Designing a minibinder for an actinomycete metal-binding domain protein

A phenylalanine on a loop is the landmark of this site, which also offers tryptophans and several acidic side chains. The target is a mycothiol-dependent maleylpyruvate isomerase metal-binding domain-containing protein from Actinomycetota. All structures and binding effects described here come from calculation, not experiment.

Target sequence: MDLLNGYRASLAEFTDRVAQVRPQQWSSPTPCPEWDVRTLVNHLVGEDRWTVPLFAGATVDDVGDRFAGDLLGADPVTAAADAAREAEAAVTAAGAMDRVVHLSFGDTAASEYAYQLTADHLIHAWDLAVALGVDPALDQQAVKVVADWFDVEENEYRGAGVIGPRIVLPDGADAQDRLLAAFGRDPGWAPD

Starting binder, 63 residues: MSERIKELRRKIFNLPGSPFYYSRGLADILSLDDDDAIEAALEELLERIEDFYKRKAERFKKQ

Computed backbone of the complex, before any changes:
Amino acid sequence: MDLLNGYRASLAEFTDRVAQVRPQQWSSPTPCPEWDVRTLVNHLVGEDRWTVPLFAGATVDDVGDRFAGDLLGADPVTAAADAAREAEAAVTAAGAMDRVVHLSFGDTAASEYAYQLTADHLIHAWDLAVALGVDPALDQQAVKVVADWFDVEENEYRGAGVIGPRIVLPDGADAQDRLLAAFGRDPGWAPD
Amino acid sequence: MSERIKELRRKIFNLPGSPFYYSRGLADILSLDDDDAIEAALEELLERIEDFYKRKAERFKKQ
């Protein structure tokens, strides 16, 4: 299933970059305004922690504030790897993609939530890579999975004002740069 | 930055199922010169996010 392969790749893209964070870089800026590296990583660990009960059929009220605050602790790399492993197991379990997920604003198909998680991990893996100055190239199959989904979804997201404007690119931009631009990223972003 | 602005940012960034909210539009809001304008824009943004996901969930029910 292309979605599950894209999801696994997006987790790996993110956790591989987390493993490359040097101790002094946790406070470095990222393409996400006002988020340093630690905040960005804590956001994705939170998404991974939430994934487990939601795919098991829990409601947001069932979870409560269990995953609020600092999820990284003293060993952020281990925290991120553990959360990703547990989330992957939940998403890839037999029958998981046939479930309904109970989100804050109503029910949605597990497959739709998995597309959202894939996009979030993939785009933030790039945010992290450029913040760290490491390899920004993303898995091309994961890029295609997210791009094909977002080609259908983009107008609704942007029309509602929930995602920022598209970045204008020169002619001939590759698939990754086009995807980044669709999510409001400048592919040339770099830390000061 | 007021405590209300900090609370609104936390709500927007920590909503499950709303992971994209990092965008240039949010940066533009946070660069406004007036805390009252920032607060109003963040409240409007949060309402748009809530309405968007509500509509998405309602369409799913109809399937």
């Amino acid at each position: 299933m292309d979605l599950l392969n894209g999801y696994r790749a997006s987790l790996a893209e993110f956790t591989d970059r987390v493993a490359q964070v040097r101790p002094q870089q946790w406070s470095s800026p990222t393409p996400c305004p006002e988020w340093d590296v630690r905040t960005l990583v804590n956001h994705l660990v939170g998404e991974d922690r939430w994934t487990v009960p939601l795919f098991a059929g829990a409601t947001v009220d069932d979870v409560g504030d269990r995953f609020a605050g600092d999820l990284l602790g003293a060993d952020p790399v281990t925290a991120a790897a553990d959360a990703a492993r547990e989330a992957e197991a939940a998403v890839t379990a037999a029958g998981a993609m046939d479930r309904v997920v109970h989100l804050s604003f109503g029910d949605t198909a597990a497959s739709e939530y998995a597309y959202q998680l894939t996009a979030d991990h993939l785009i933030h893996a790039w945010d992290l890579a450029v913040a760290l100055g490491v390899d920004p190239a993303l898995d091309q199959q994961a890029v295609k999975v997210v791009a094909d989904w977002f080609d259908v979804e983009e107008n609704e997201y942007r029309g509602a004002g929930v995602i920022g404007p598209r970045i204008v690119l020169p002619d001939g931009a590759d698939a990754q740069d086009r995807l980044l631009a669709a999510f409001g990223r400048d592919p040339g972003w770099a830390p000061d | 930055m007021s405590e209300r602005i900090k609370e609104l940012r936390r709500k927007i960034f920590n909503l499950p199922g709303s992971p994209f909210y990092y965008s240039r539009g949010l940066a533009d809001i946070l660069s406004l010169d007036d805390d009252d304008a920032i607060e109003a824009a963040l409240e409007e943004l949060l309402e748009r996010i809530e309405d968007f996901y509500k509509r998405k969930a309602e369409r799913f029910k109809k399937q």

That phenylalanine, target F105, initially meets binder L15, E50 and Y53. Each candidate is built on, and compared with, the best design so far, called the template. Mutations always refer to the binder.

1. What does R48->W do in helix 3? Prediction: it diminishes binding, and the template stays. The arginine hydrogen-bonds to the backbone of target A160. With tryptophan, the binder cannot be placed reliably, so a poor fit of the bulky ring is only a guess.

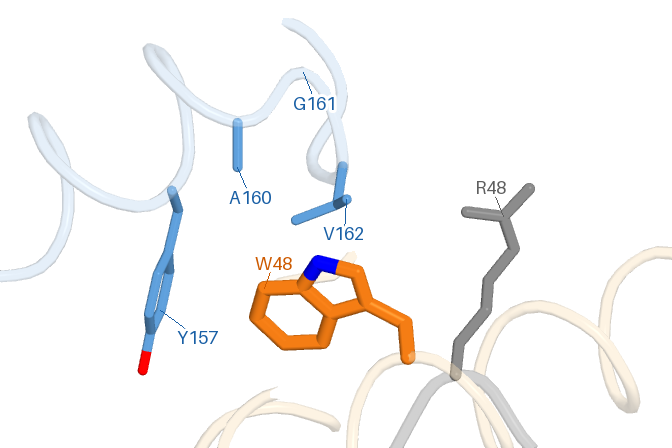
R48->W near target A160 and G161, with the old side chain gray, the new one orange and target residues blue. Each close-up shows one of several predicted models, with close polar atoms joined by dashes; a bond that most other predictions lack is treated as absent in the text.

2. How does F13->L/A57->V/F60->V fare? Prediction: it scores below the template and is dropped. In the template, binder F13 lies against target W35, A57 against target G106, and F60 across target V100 and D107 to A109. The candidate's placement is uncertain, and no single mutation can be blamed.

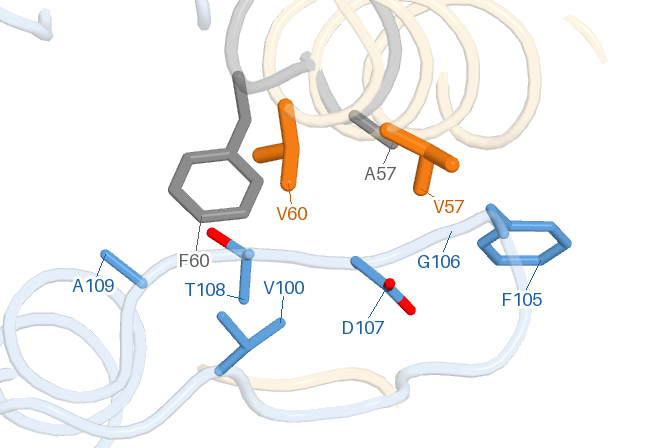
F60->V and A57->V overlaid on the template's pose, near target V100 and F105 to A109.

3. Does reversing a helix 3 charge with R59->E matter? Prediction: the effect is neutral, and the template stays. A salt bridge to target E156 becomes a pairing of like charges, and binder K56 stops resting against target E112. The bridge apparently contributes little.

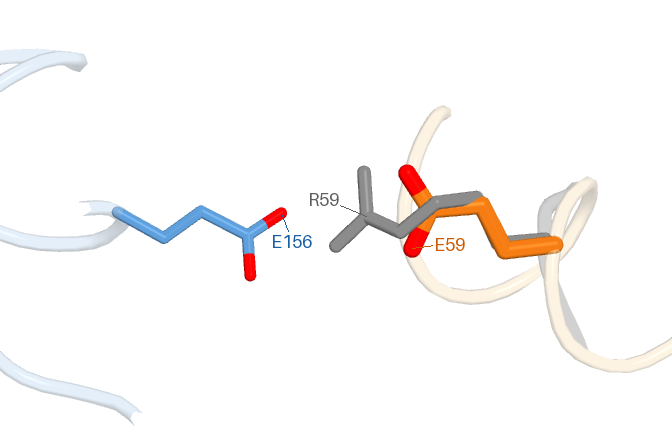
R59->E beside target E156.

4. What follows from M1->I/R48->D/F60->Q? Prediction: it scores level with the template and is not kept. Position 1 has no lasting contact either way. D48 loses the hydrogen bond to target A160, while Q60 leaves the patch around target V100 and only grazes target E112. The binder shifts, bringing its P16 to target V60 and S104, which may offset those losses.

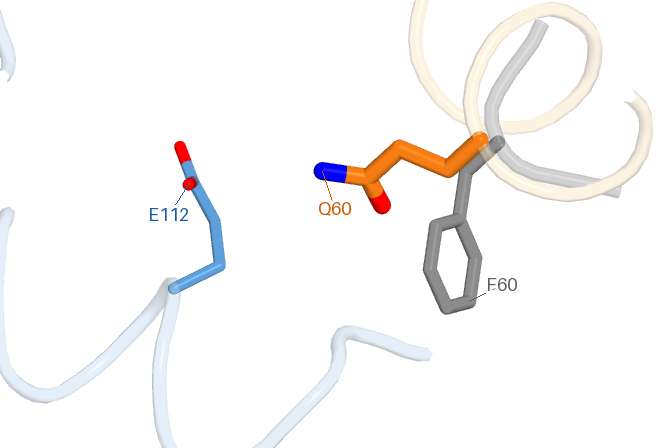
F60->Q near target E112, with the old binder overlaid on the new pose.

5. What about K56->Y in helix 3? Prediction: the mutation is deleterious, so lysine stays. It forms salt bridges with target E112 and E153, an acidic pair that an uncharged ring probably suits less well. No dependable model of the tyrosine's contacts emerges.

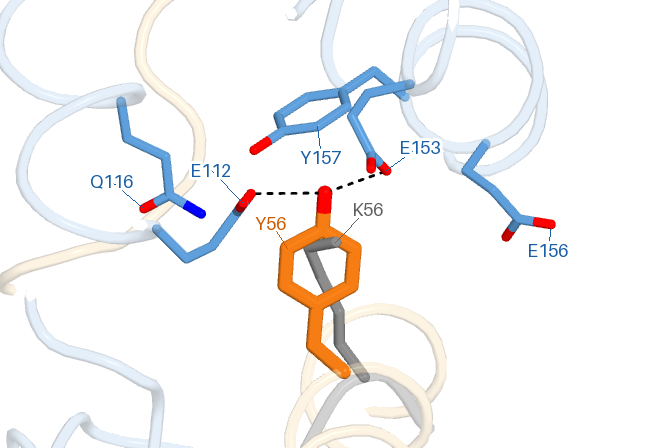
K56->Y among target E112, E153 and E156.

6. How does a larger hydrophobic residue, I49->F, affect helix 3? Prediction: binding is about unchanged, and isoleucine stays. Both side chains meet target V162. The ring finds no new partner, while binder F20 loses contact with target Q116 and W149.

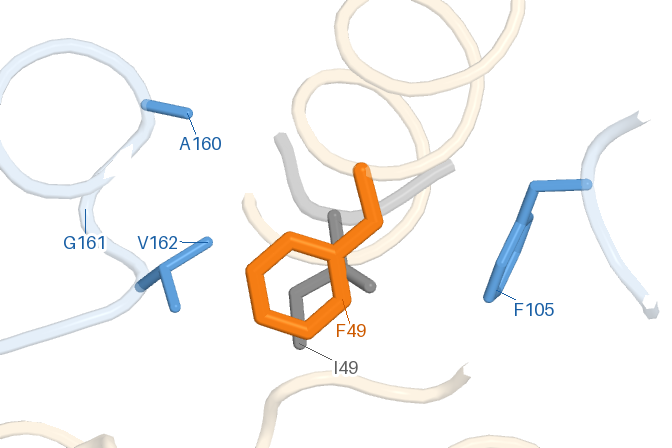
I49->F near target F105 and V162.

7. What happens with Y53->Q in helix 3? Prediction: it boosts binding and becomes the template. Tyrosine simply leans on target F105. Glutamine keeps that contact, reaches target L103 and hydrogen-bonds to the F105 backbone. Its amide plausibly suits the loop's exposed backbone, enough to outweigh a lost salt bridge between binder R9 and target E34.

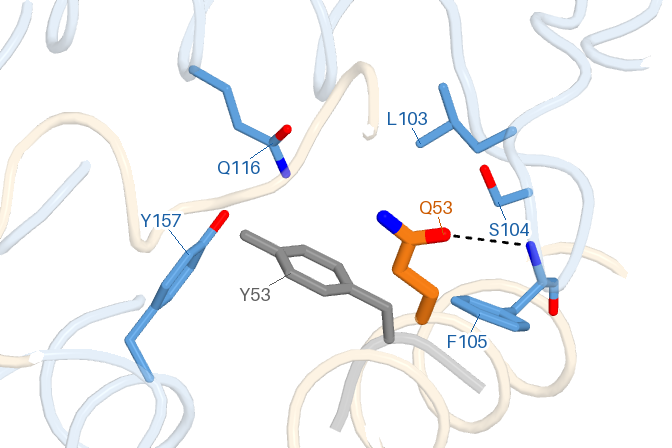
Y53->Q beside target L103, S104 and F105.

8. Does R59->K make a difference? Prediction: it is neutral, and arginine remains. Lysine preserves the salt bridge to target E156. Since glutamate is also tolerated, this position seems fairly indifferent to charge.

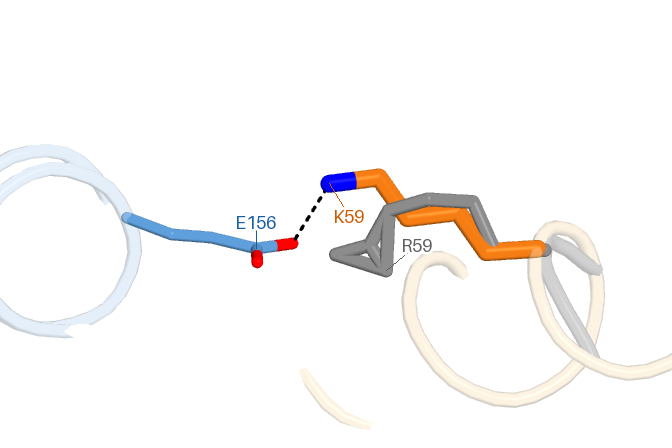
R59->K beside target E156.

9. How does P19->L/A27->Y/K54->V compare? Prediction: it binds more weakly and is set aside. In helix 2, position 19 trades target Y157 and V162 for Q116. Positions 27 and 54 keep their partners, target P33 and F105, but binder Q53 loses target L103. Removing a rigid proline may disturb the helix's seating, though that mutation is not isolated.

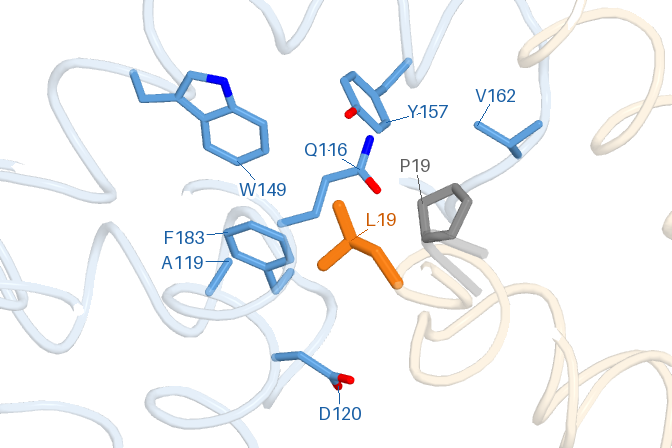
P19->L among target Q116, Y157 and V162.

10. What does Y21->F/S23->E/G25->L do to helix 2? Prediction: the set is beneficial and gives the new template. Without its hydroxyl, ring 21 moves from target H43, D120 and H124 into a largely aromatic pocket of Q116, W149, Y157 and F183. Position 23 leaves target I163 for C32, W35 and a salt bridge with R185. L25 covers target V162 to G164, where glycine had no lasting contact. The helix seems better matched chemically, but the credit cannot be divided.

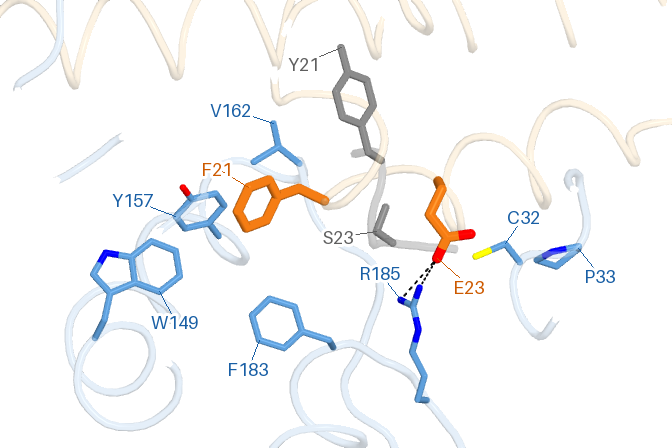
Y21->F and S23->E near target C32, W149, F183 and R185, with the old binder overlaid on the new pose.

11. What results from E23->F/A27->L/R48->S? Prediction: it scores far below the template and is discarded. F23 lies along target P31 to P33, G184 and R185 but cannot form the salt bridge. L27 still meets target P33, while the short S48 loses arginine's hydrogen bond to the target G161 backbone. Binder R24 also loses its bonds to the backbone of target P31 and G184. Nonpolar bulk apparently cannot replace these polar links.

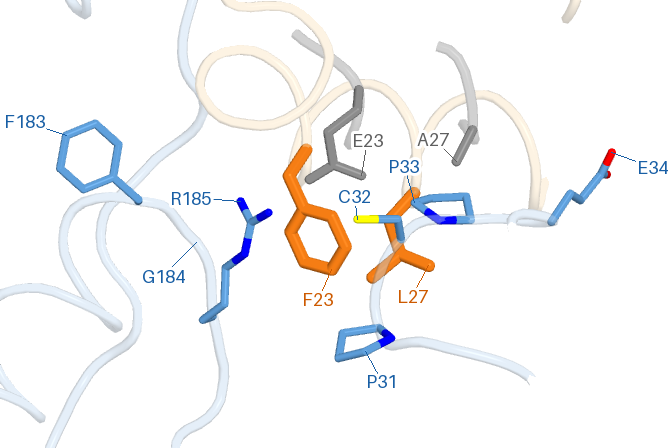
E23->F and A27->L near target P31 to E34 and R185.

12. Where does F13->E/S18->M/R55->M land? Prediction: it scores above the template and replaces it. Position 13 in helix 1 gives up target W35. Loop residue M18 reaches target V162, and M55 in helix 3 settles against target E156, whereas their predecessors only brushed the target. Flexible methionines may fill space better, though none of these mutations is tested alone.

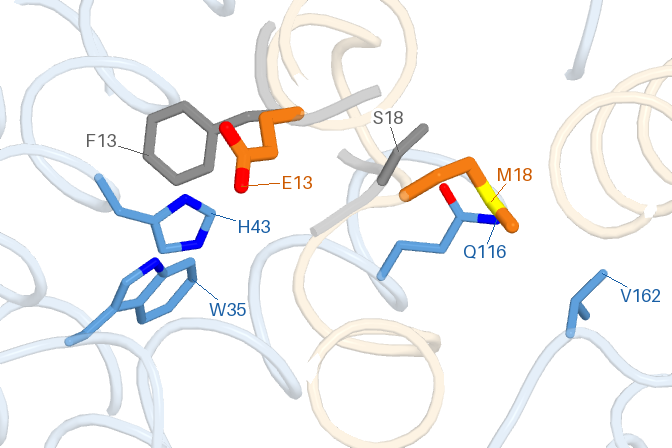
S18->M and F13->E with target W35, H43 and V162.

13. What is the effect of F20->I in helix 2? Prediction: it is neutral, and phenylalanine stays. Isoleucine loses target A119 but retains D120, I123, H124 and F183, while binder F21 gains contacts nearby. Hydrophobic bulk may matter more here than aromaticity.

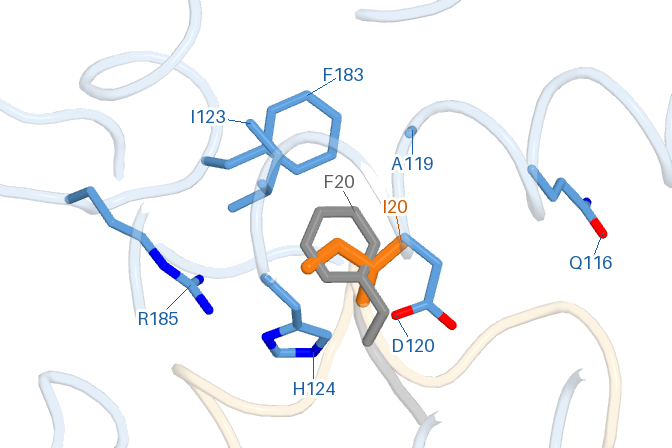
F20->I among target A119, I123, H124 and F183.

14. Does shortening a loop side chain with M18->A register? Prediction: it scores about the same, and methionine remains. Alanine gives up target V162, which binder Y22 now picks up. The methionine's contact therefore looks replaceable.

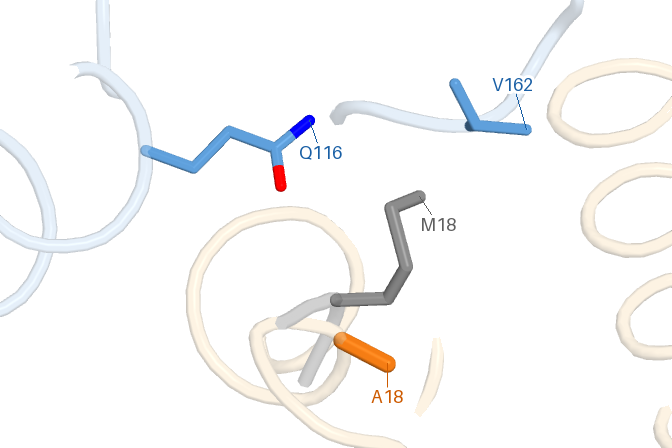
M18->A near target Q116 and V162.

15. How does L15->Y/F20->Y/E23->L perform? Prediction: it is strongly disfavored by the calculation and is dropped. Position 15 still meets target F105, but Y20 retains only target H124, and L23 touches target W35 with no bridge to R185. Binder F21 also loses target Q116 and W149. A hydroxyl in a snug pocket and the missing charge are both plausible causes.

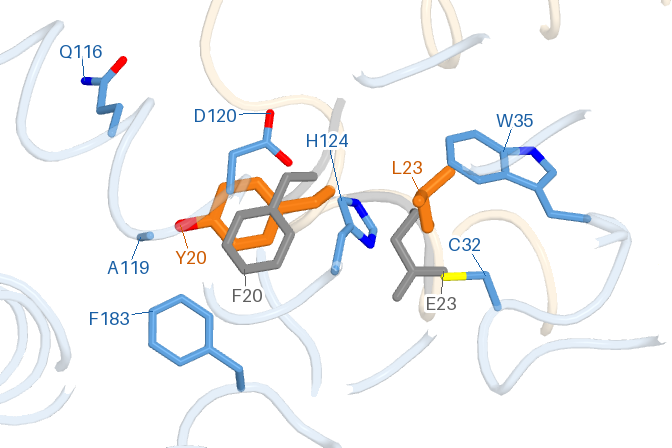
F20->Y and E23->L near target W35, H124 and F183.

16. What comes of L45->N in helix 3? Prediction: it diminishes binding, so leucine stays. Either residue only skims target G161, so direct contacts explain little. Binder R48 loses its hydrogen bond to that glycine, perhaps because asparagine supports the helix less well.

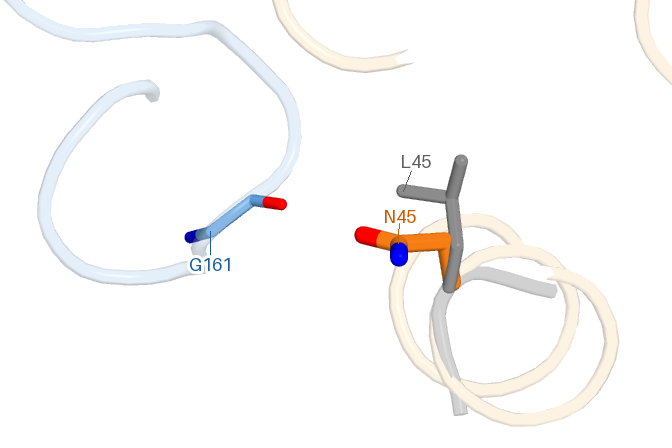
L45->N beside target G161.

17. What does Y22->T change in helix 2? Prediction: the candidate binds more tightly and becomes the template. Tyrosine hardly reaches target V162, whereas threonine sits against it, and binder I49 gains contact with target F105. The compact, branched side chain may let the helices seat more closely.

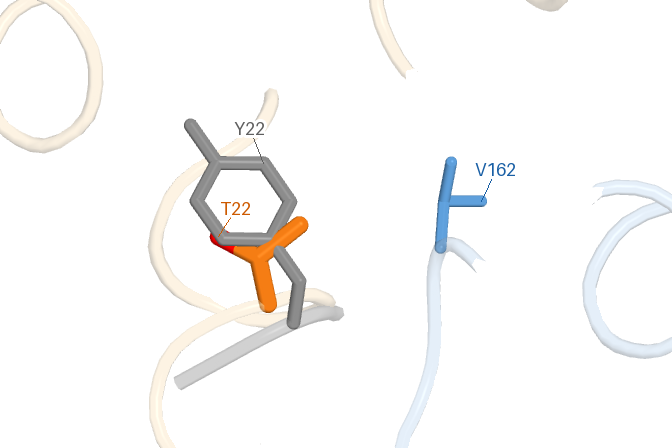
Y22->T beside target V162.

The best design carries F13->E/S18->M/Y21->F/Y22->T/S23->E/G25->L/Y53->Q/R55->M. It is predicted to bind far more tightly than the start, with a confidently modelled interface.

Final sequence: MSERIKELRRKIENLPGMPFFTERLLADILSLDDDDAIEAALEELLERIEDFQKMKAERFKKQ

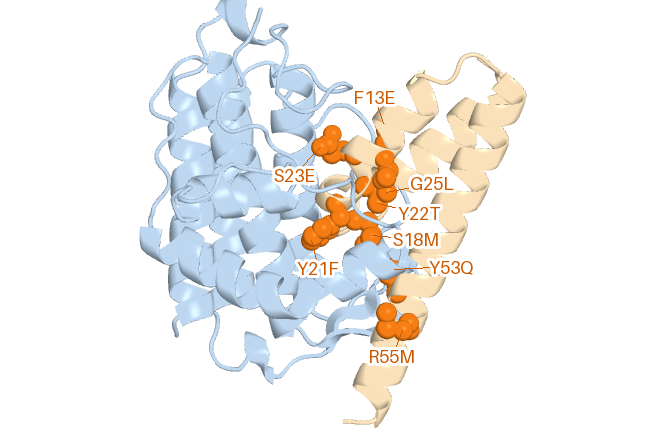
The final complex, with the target pale blue, the binder pale orange and mutated side chains as orange spheres.

The predictions favor an interface carried by binder helices 2 and 3. In helix 2, they favor a hydrophobic residue at 20 against target I123 and F183, phenylalanine at 21 beside target W149 and Y157, compact threonine at 22 and leucine at 25 against target V162, and an acid at 23 facing target R185. Support for 21, 23 and 25 comes only from combined mutations.

In helix 3, they favor glutamine at 53 to bond with the backbone around target F105, lysine at 56 for target E112 and E153, and keeping L45 and R48. Binder positions 18, 49 and 59 tolerate the single swaps tried. The calculations argue against tryptophan at 48, tyrosine at 56, asparagine at 45, and combinations that trade the acid at 23 for a hydrophobic side chain.